The target is a Crinkler effector protein N-terminal domain-containing protein from Phytophthora.

Target sequence: MVKLFCAIVGVAGSAFPVDIDPDQLVGDLKDAIKGENPATITCDAKDLQVFLAKMEGSAWLDGAGAAAVALDERGHPQGFVQMDPTLWIKNPKHFGDNFQPGEGQVHVLVVVPGHVRVDIGGTASRALKYKLPGRSLIVC

Starting nanobody, numbered sequentially along the chain: QVQLQESGGGLVQPGGSLRLSCAASGDIFGIVLMGWYRQSPGKQRELVATITSKGYTSHVYSVKGRFTISRENAKNAWYLQMNSLKPEDTGVYYCHARKPRGPPSWGQGTQVTVSS

In silico complex, binder last:
């Protein structure tokens, strides 16, 4: 078992821990991420995109670094390696066999595809009538 | 030991379709990853598509939108629907299964030939 700290891109808040076996698949990690956030992530776990929370050749992000990550026009965090849900967590493309989490690190960036921006300029103001905790509405 | 049996290969014209089937038997408990590889003449065996026991899928870029992997849990079988076939898809297709710790299991292969 290892503890991976995950952060949802574009959602205010702290990284959250997920306990996972390195001999499990990344698809199992997506299920666990949704399980830790059932009120915030309303789509199927299969629709989540997960990325290593470091750029190639760099250190793992910290909480401030993860909070600063932005999505490009296509909904992708630039410079981060996407994890494949059909590969092992311990795969060399991901964490490797002997990964040890360090204090203050963030390990996984989570992207919810189809993040819906509510247009406040028109009658879409009705969406603002449904104020939700945590600011951003994550809609799959 | 896991025994894998492929079926559904054959000769097809470009733009045609085939559906490959793989049936698993024997020591099938603990299989978490299933898939298809292919090998063209003179090339290494390459991954085509995978599916997990929980239904996550992955397809190599060259087949995305054309090939779809699926699984039928009740039959311990998985399938590769191949549409819009191209001559470059020609090769021997192997089904494949893995457990969390251990070597992959392979079928014998089924020939797919895409030719005018």
């Amino acid at each position: 078992m290892v503890k991976l700290f995950c952060a949802i891109v574009g959602v205010a808040g702290s990284a959250f821990p997920v306990d996972i076996d390195p001999d499990q698949l990344v698809g199992d990690l997506k299920d666990a991420i949704k399980g830790e956030n059932p009120a915030t992530i309303t789509c199927d776990a299969k629709d989540l995109q997960v990325f290593l929370a470091k750029m190639e050749g760099s250190a793992w992000l910290d909480g401030a670094g993860a909070a600063a990550v932005a999505l490009d026009e296509r909904g992708h965090p630039q410079g981060f390696v996407q994890m494949d849900p059909t590969l092992w967590i311990k795969n060399p493309k991901h964490f490797g066999d002997n990964f040890q989490p360090g204090e203050g690190q963030v390990h996984v960036l989570v992207v919810v595809p189809g993040h819906v921006r509510v247009d406040i300029g028109g009658t879409a103001s009705r969406a603002l009538k449904y104020k939700l905790p945590g600011r951003s509405l994550i809609v799959c | 030991q896991v025994q894998l049996q492929e079926s559904g290969g054959g000769l097809v014209q470009p733009g045609g379709s085939l559906r490959l089937s793989c049936a698993a038997s024997g020591d099938i408990f603990g299989i978490v990853l299933m898939g298809w590889y292919r090998q063209s003449p003179g090339k290494q065996r390459e991954l085509v598509a995978t599916i997990t026991s929980k239904g996550y899928t992955s397809h190599v870029y060259s087949v995305k939108g054309r090939f779809t992997i699926s699984r039928e849990n009740a039959k311990n079988a998985w399938y590769l629907q191949m549409n819009s076939l191209k001559p470059e898809d020609t090769g021997v297709y192997y089904c494949h299964a893995r457990k969390p710790r251990g070597p992959p299991s392979w079928g014998q292969g089924t020939q797919v030939t895409v030719s005018s």

Every structure and binding outcome here is a computed prediction, and none has been measured.

The first variant is P100F+R101Y, in the binder's CDR3. In the starting design, P100 rests against the target's W88, and R101 lies along the target's D23 and forms a salt bridge with it. The variant is a far poorer predicted binder, and the model cannot place it on the target with confidence. Losing the charge pair, losing proline's backbone restraint or adding bulky rings could each be responsible. The starting design remains the template, the running best on which each variant is built.

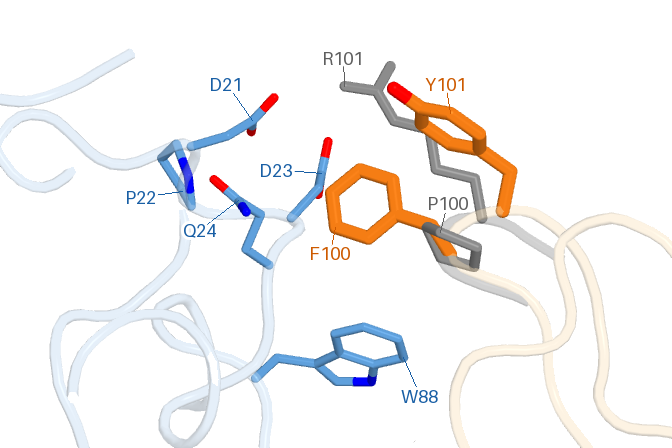
P100F+R101Y laid onto the template's pose near the target's D21, D23 and W88, with old side chains in gray, new ones in orange and target residues in blue. These views use one predicted model apiece and draw its polar contacts as dashes; the text counts only contacts that most of the models share.

G55Y+P100Y puts tyrosine in both CDR2 and CDR3. The binder's G55 only grazes the target's K46, while P100 sits against the target's W88. The calculation strongly disfavors the pair and finds no reliable pose. Stacking a ring on a tryptophan is chemically appealing, but both variants with an aromatic residue at 100 have now fared badly. Each carries another swap, so position 100 cannot be blamed alone.

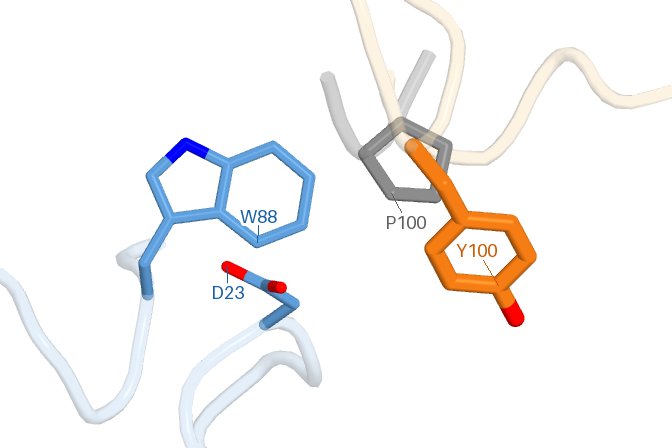
P100Y laid onto the template's pose, beside the target's D23 and W88.

Next, G55Q+Y56S changes neighboring CDR2 residues. G55 has just its light touch on the target's K46, but Y56 packs against the target's G27, K30, D31, K46 and P85, and hydrogen bonds to D31 and the backbone of G27. This variant ranks far lower, with no dependable binding mode. Serine keeps a hydroxyl but has neither the reach nor the flat surface of tyrosine. That is a likely cause, though the glutamine may contribute.

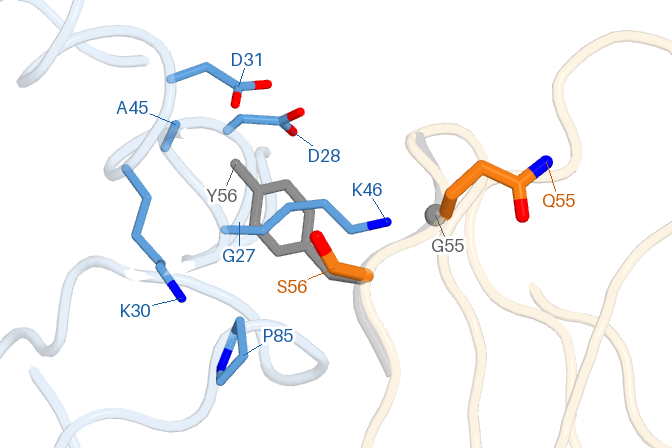
G55Q+Y56S laid onto the template's pose, with the target's G27, K30, D31, K46 and P85.

Y56D+R101H replaces the same tyrosine, along with the arginine that pairs with the target's D23. The combination is predicted to be severely damaging, and the binder's position becomes uncertain. Aspartate would bring a negative charge near the target's D31, and histidine, mostly neutral at physiological pH, is an unreliable salt bridge partner. Either could explain the result.

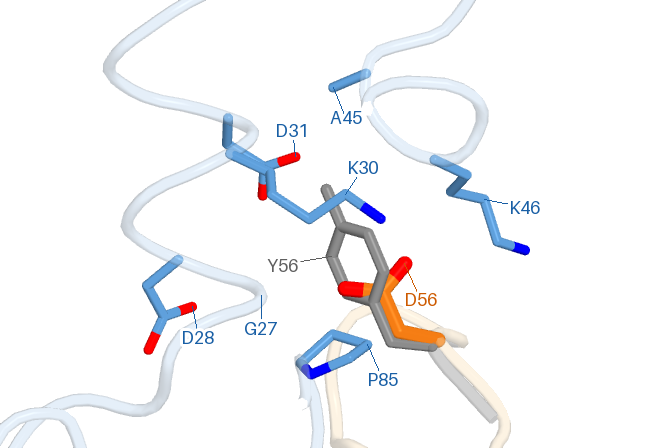
Y56D laid onto the template's pose, among the target's G27, K30, D31, K46 and P85.

Y56N changes only the tyrosine, which spans the target's helix at G27 to D31 and its loop at P85. The variant is expected to be a much weaker binder, and no convincing complex emerges. This time the loss belongs to position 56. Asparagine can form hydrogen bonds, so polarity alone seems insufficient, and the site probably needs the ring's size and shape.

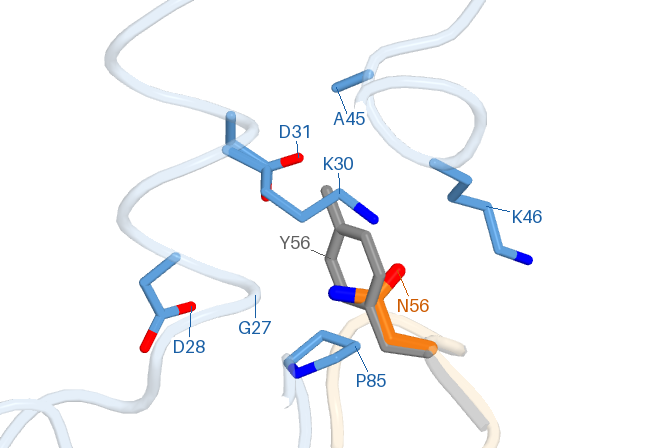
Y56N laid onto the template's pose, with the target's G27, K30, D31, K46 and P85.

K54Y swaps a CDR2 lysine that forms salt bridges with the target's D28 and D31. It ranks far below the template and cannot be docked with any certainty. Those aspartates lie about a turn apart on one helix, making an acidic patch well suited to a flexible, positive side chain. A neutral, stiffer tyrosine presumably cannot stand in for it.

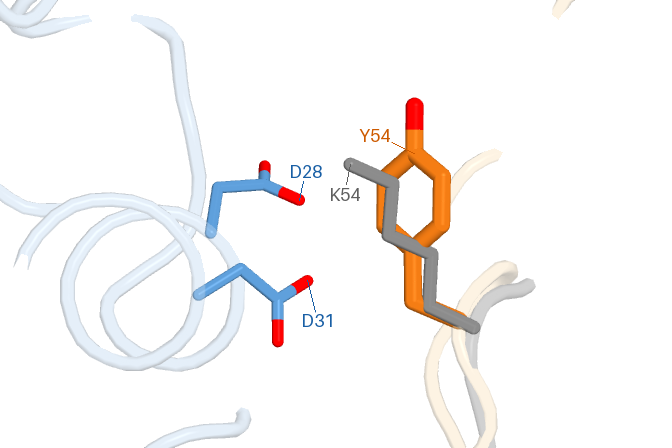
K54Y laid onto the template's pose, next to the target's D28 and D31.

L33A+P100R combines a CDR1 swap with one in CDR3. The binder's L33 packs against the target's T86, and P100 against its W88. This variant is a better predicted binder and becomes the template. A33 makes no lasting contact, and R100 only brushes the target's D23 and W88. Elsewhere, the binder's R98 gains a hydrogen bond to the backbone of T86, while T50 loses its hydrogen bond to T86 and R101 its salt bridge with D23. The smaller alanine may leave room for R98, and extra positive charge may suit the nearby aspartates. With such mixed changes, neither swap can claim the gain.

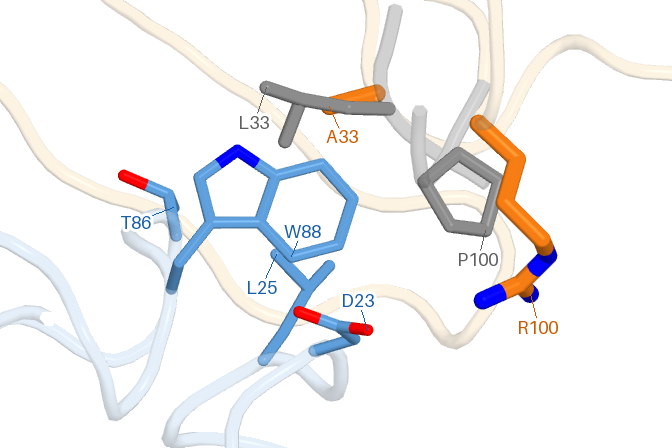
L33A+P100R, with the target's D23, L25, T86 and W88.

K54R returns to the lysine, which in this template pairs with the target's D28 and D31 and makes a backbone hydrogen bond to its K46. The swap is predicted to be tolerated, ranking about level, so the template keeps lysine. Arginine holds on to D31, though the other contacts drop away. Set beside K54Y, this suggests that positive charge here matters more than the exact pattern of bonds.

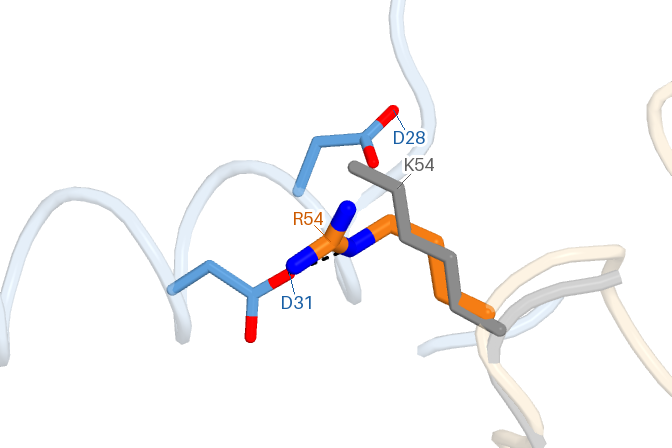
K54R beside the target's D28 and D31.

V32A shortens a CDR1 residue that leans on the target's W88. The result is expected to be a weaker binder, and valine stays. Alanine makes only glancing contact with the target's L25 and W88. Valine's branched side chain probably covers nonpolar surface that a lone methyl group cannot reach.

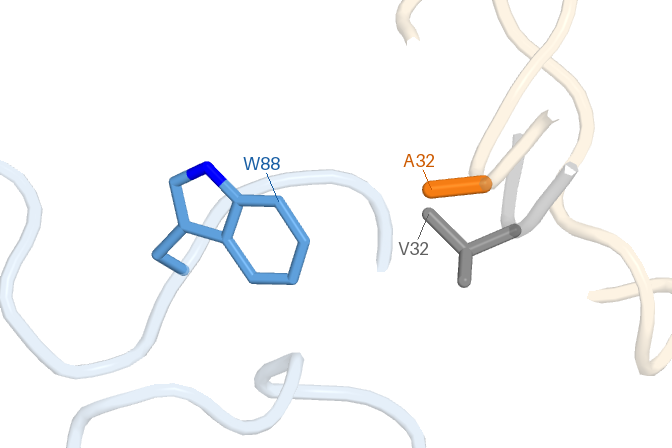
V32A next to the target's W88.

In CDR3, K99R exchanges a lysine that scarcely meets the target's W88. The ranking is essentially unchanged, and the swap is not carried forward. Arginine's contact with W88 is just as faint, as might be expected when the charge is preserved at the edge of an interface.

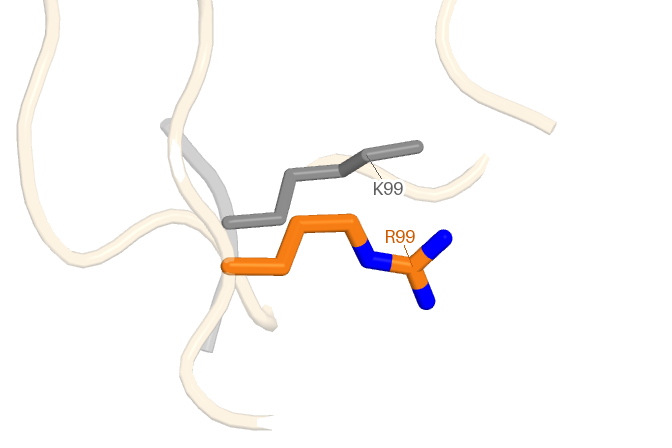
K99R, with no target residue close enough to be drawn.

Y56A cuts the tyrosine back to a methyl group. In the template, this residue still has its packing and hydrogen bonds around the target's G27 and D31. The calculation heavily disfavors the variant and offers no trustworthy pose. Alanine adds no charge and is unlikely to clash, so the simplest reading is that the tyrosine's own contacts are needed, even after the gain from L33A+P100R.

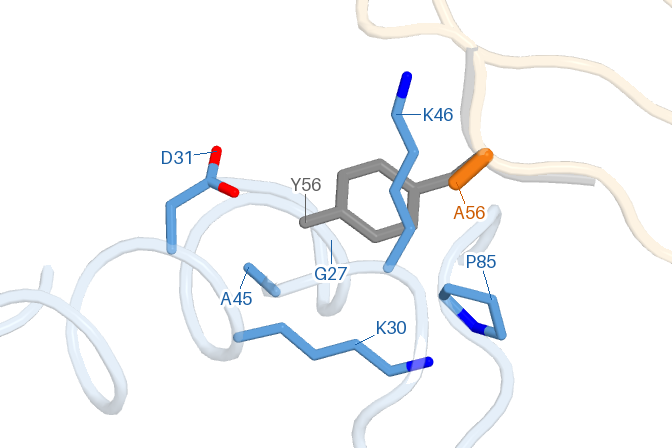
Y56A laid onto the template's pose, with the target's G27, K30, D31, K46 and P85.

G55D gives a side chain to the CDR2 glycine that skims the target's K46. It is predicted to be advantageous and joins the template. D55 touches K46 just as lightly, with no salt bridge, so direct contacts do not explain the gain. Longer-range attraction to the lysine is one possibility. The result also shows that position 55 need not be glycine, although the earlier tyrosine and glutamine were never tried alone.

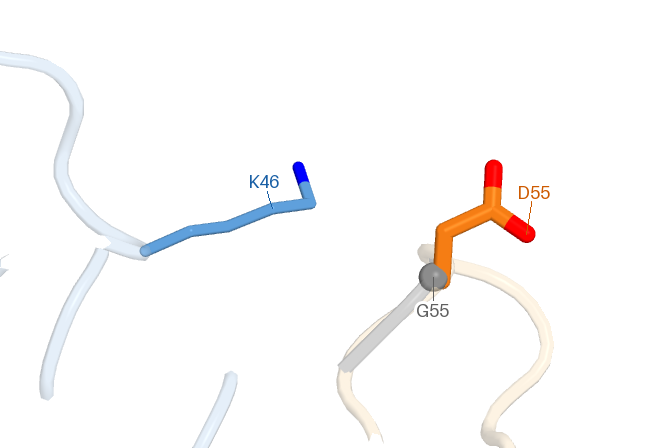
G55D beside the target's K46.

G102E replaces a CDR3 glycine that has no consistent contact with the target. The variant ranks higher and is the new template. E102 also stays clear of the target, but the interface shifts around it. The binder's R100 now forms a salt bridge with the target's D21 and packs against W88, and V32 picks up the target's L25. Y56 gives up its packing on D31 but keeps the hydrogen bond. The effect appears indirect: replacing a flexible glycine may steady the loop in a shape that presents R100 well.

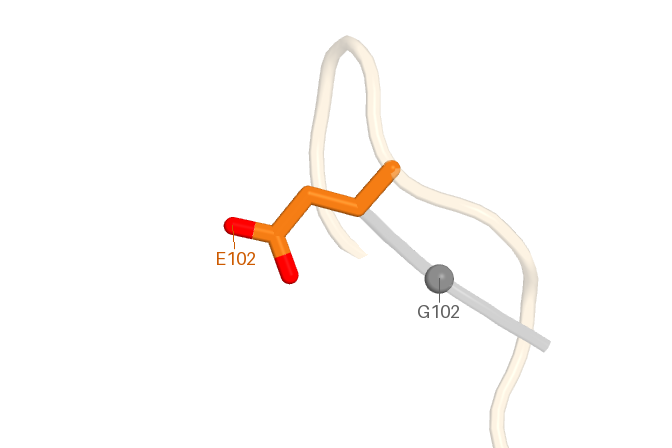
G102E, with no target residue near enough to be drawn.

Y56E+R100V alters both loops. Y56 lies against the target's G27, K30, K46 and P85 and hydrogen bonds to G27 and D31, while R100 bridges to the target's D21 and rests on W88. This is a much poorer predicted binder, with no well-defined placement. Glutamate could in principle pair with K30 or K46, but it lacks the ring and would sit near the acidic D31. Valine cannot form a salt bridge. Earlier losses at 56 suggest that the tyrosine swap could be enough to cause the drop.

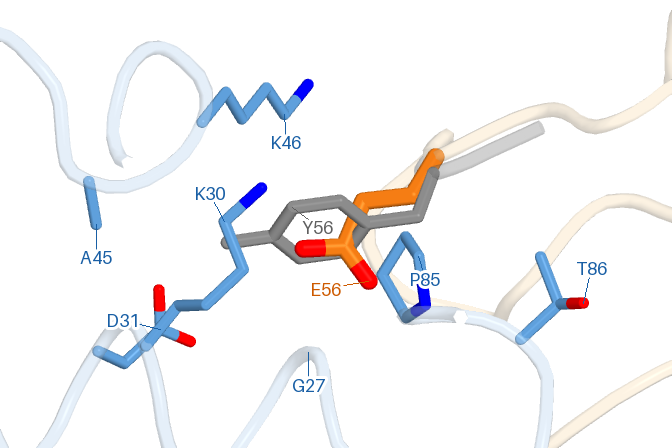
Y56E laid onto the template's pose, among the target's G27, K30, D31, K46 and P85.

Y56P trades one ring for another at the position that packs between the target's G27 and P85. The swap is predicted to be highly damaging, leaving the pose unresolved. Proline's small ring folds back onto its own backbone and has no hydroxyl, so it probably cannot reproduce tyrosine's contacts. It may also distort CDR2.

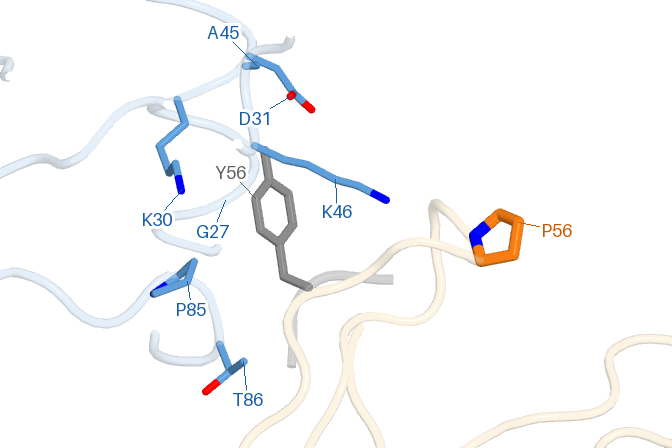
Y56P laid onto the template's pose, with the target's G27, K30, D31, K46 and P85.

Y56V+R100E again replaces the tyrosine bonded to the target's G27 and D31 and the arginine paired with its D21. It ranks far lower, and the model settles on no credible complex. Valine is nonpolar but short, and glutamate would face the acidic D21 and D23 with a like charge. Both are plausible liabilities, and this variant cannot separate them.

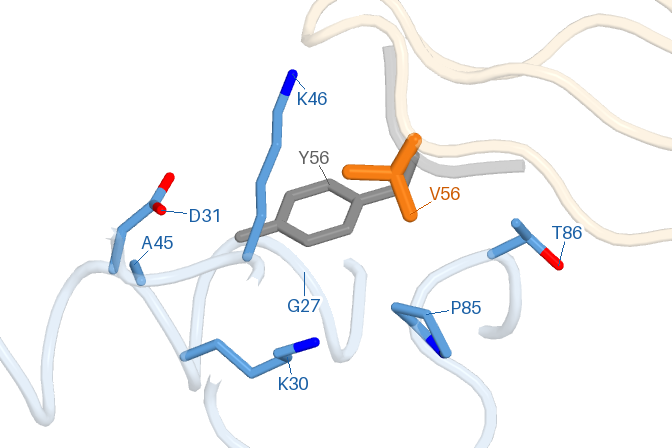
Y56V laid onto the template's pose, near the target's G27, K30, D31, K46 and P85.

T52R lengthens a CDR2 threonine that nestles against the target's L25 and T86. The variant is expected to be a far weaker binder, and its docking is unreliable. Arginine is tolerated at nearby 54, where it meets an aspartate. Here it would probably crowd a snug site and bury a charge against uncharged partners.

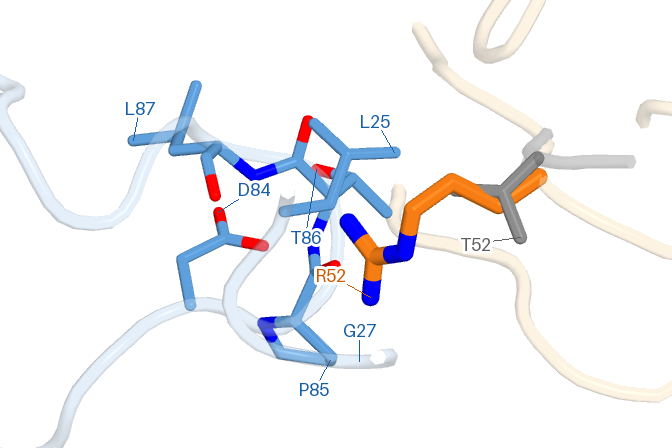
T52R laid onto the template's pose, with the target's L25, G27, D84, P85, T86 and L87.

The best design overall carries L33A+G55D+P100R+G102E. It is a far better predicted binder than the starting nanobody, though its modelled interface is only moderately confident.

Final sequence: QVQLQESGGGLVQPGGSLRLSCAASGDIFGIVAMGWYRQSPGKQRELVATITSKDYTSHVYSVKGRFTISRENAKNAWYLQMNSLKPEDTGVYYCHARKRREPPSWGQGTQVTVSS

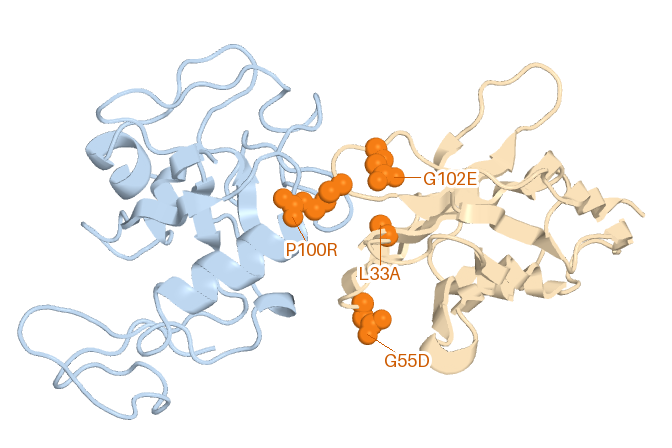
The whole final complex, with the target in pale blue, the binder in pale orange and the side chains that differ from the start as orange spheres.

For this target, the predictions favor a CDR2 anchored by tyrosine at 56, packing against the target's G27, K30, K46 and P85 and hydrogen bonding to G27 and D31. Every variant that removes it ranks far lower, though no other aromatic residue was tried there. Position 54 wants lysine or arginine facing the target's acidic D28 and D31, and aspartate is favored over glycine at 55. Small polar residues line the target's D84 to T86 loop: the binder's T50, T52 and S58 all pack against T86, and S58 hydrogen bonds to D84. Of these, only T52 was probed.

Around the target's L25 and W88, the calculation prefers valine to alanine at binder position 32. The favored CDR3 is rich in arginine. R98 bonds to the backbone of the target's T86, R98 and R100 lie against W88, R100 pairs with D21, and R101 with D21 and D23. Glutamate at 102 seems to help from outside the interface, while alanine at 33 is supported only together with R100.

The predictions argue against losing the tyrosine at 56 or the positive charge at 54, shrinking 32, and putting a long, charged side chain at 52. Aromatic residues at 100 and removal of the arginines at 100 or 101 also look risky, although those swaps only ever appear alongside others.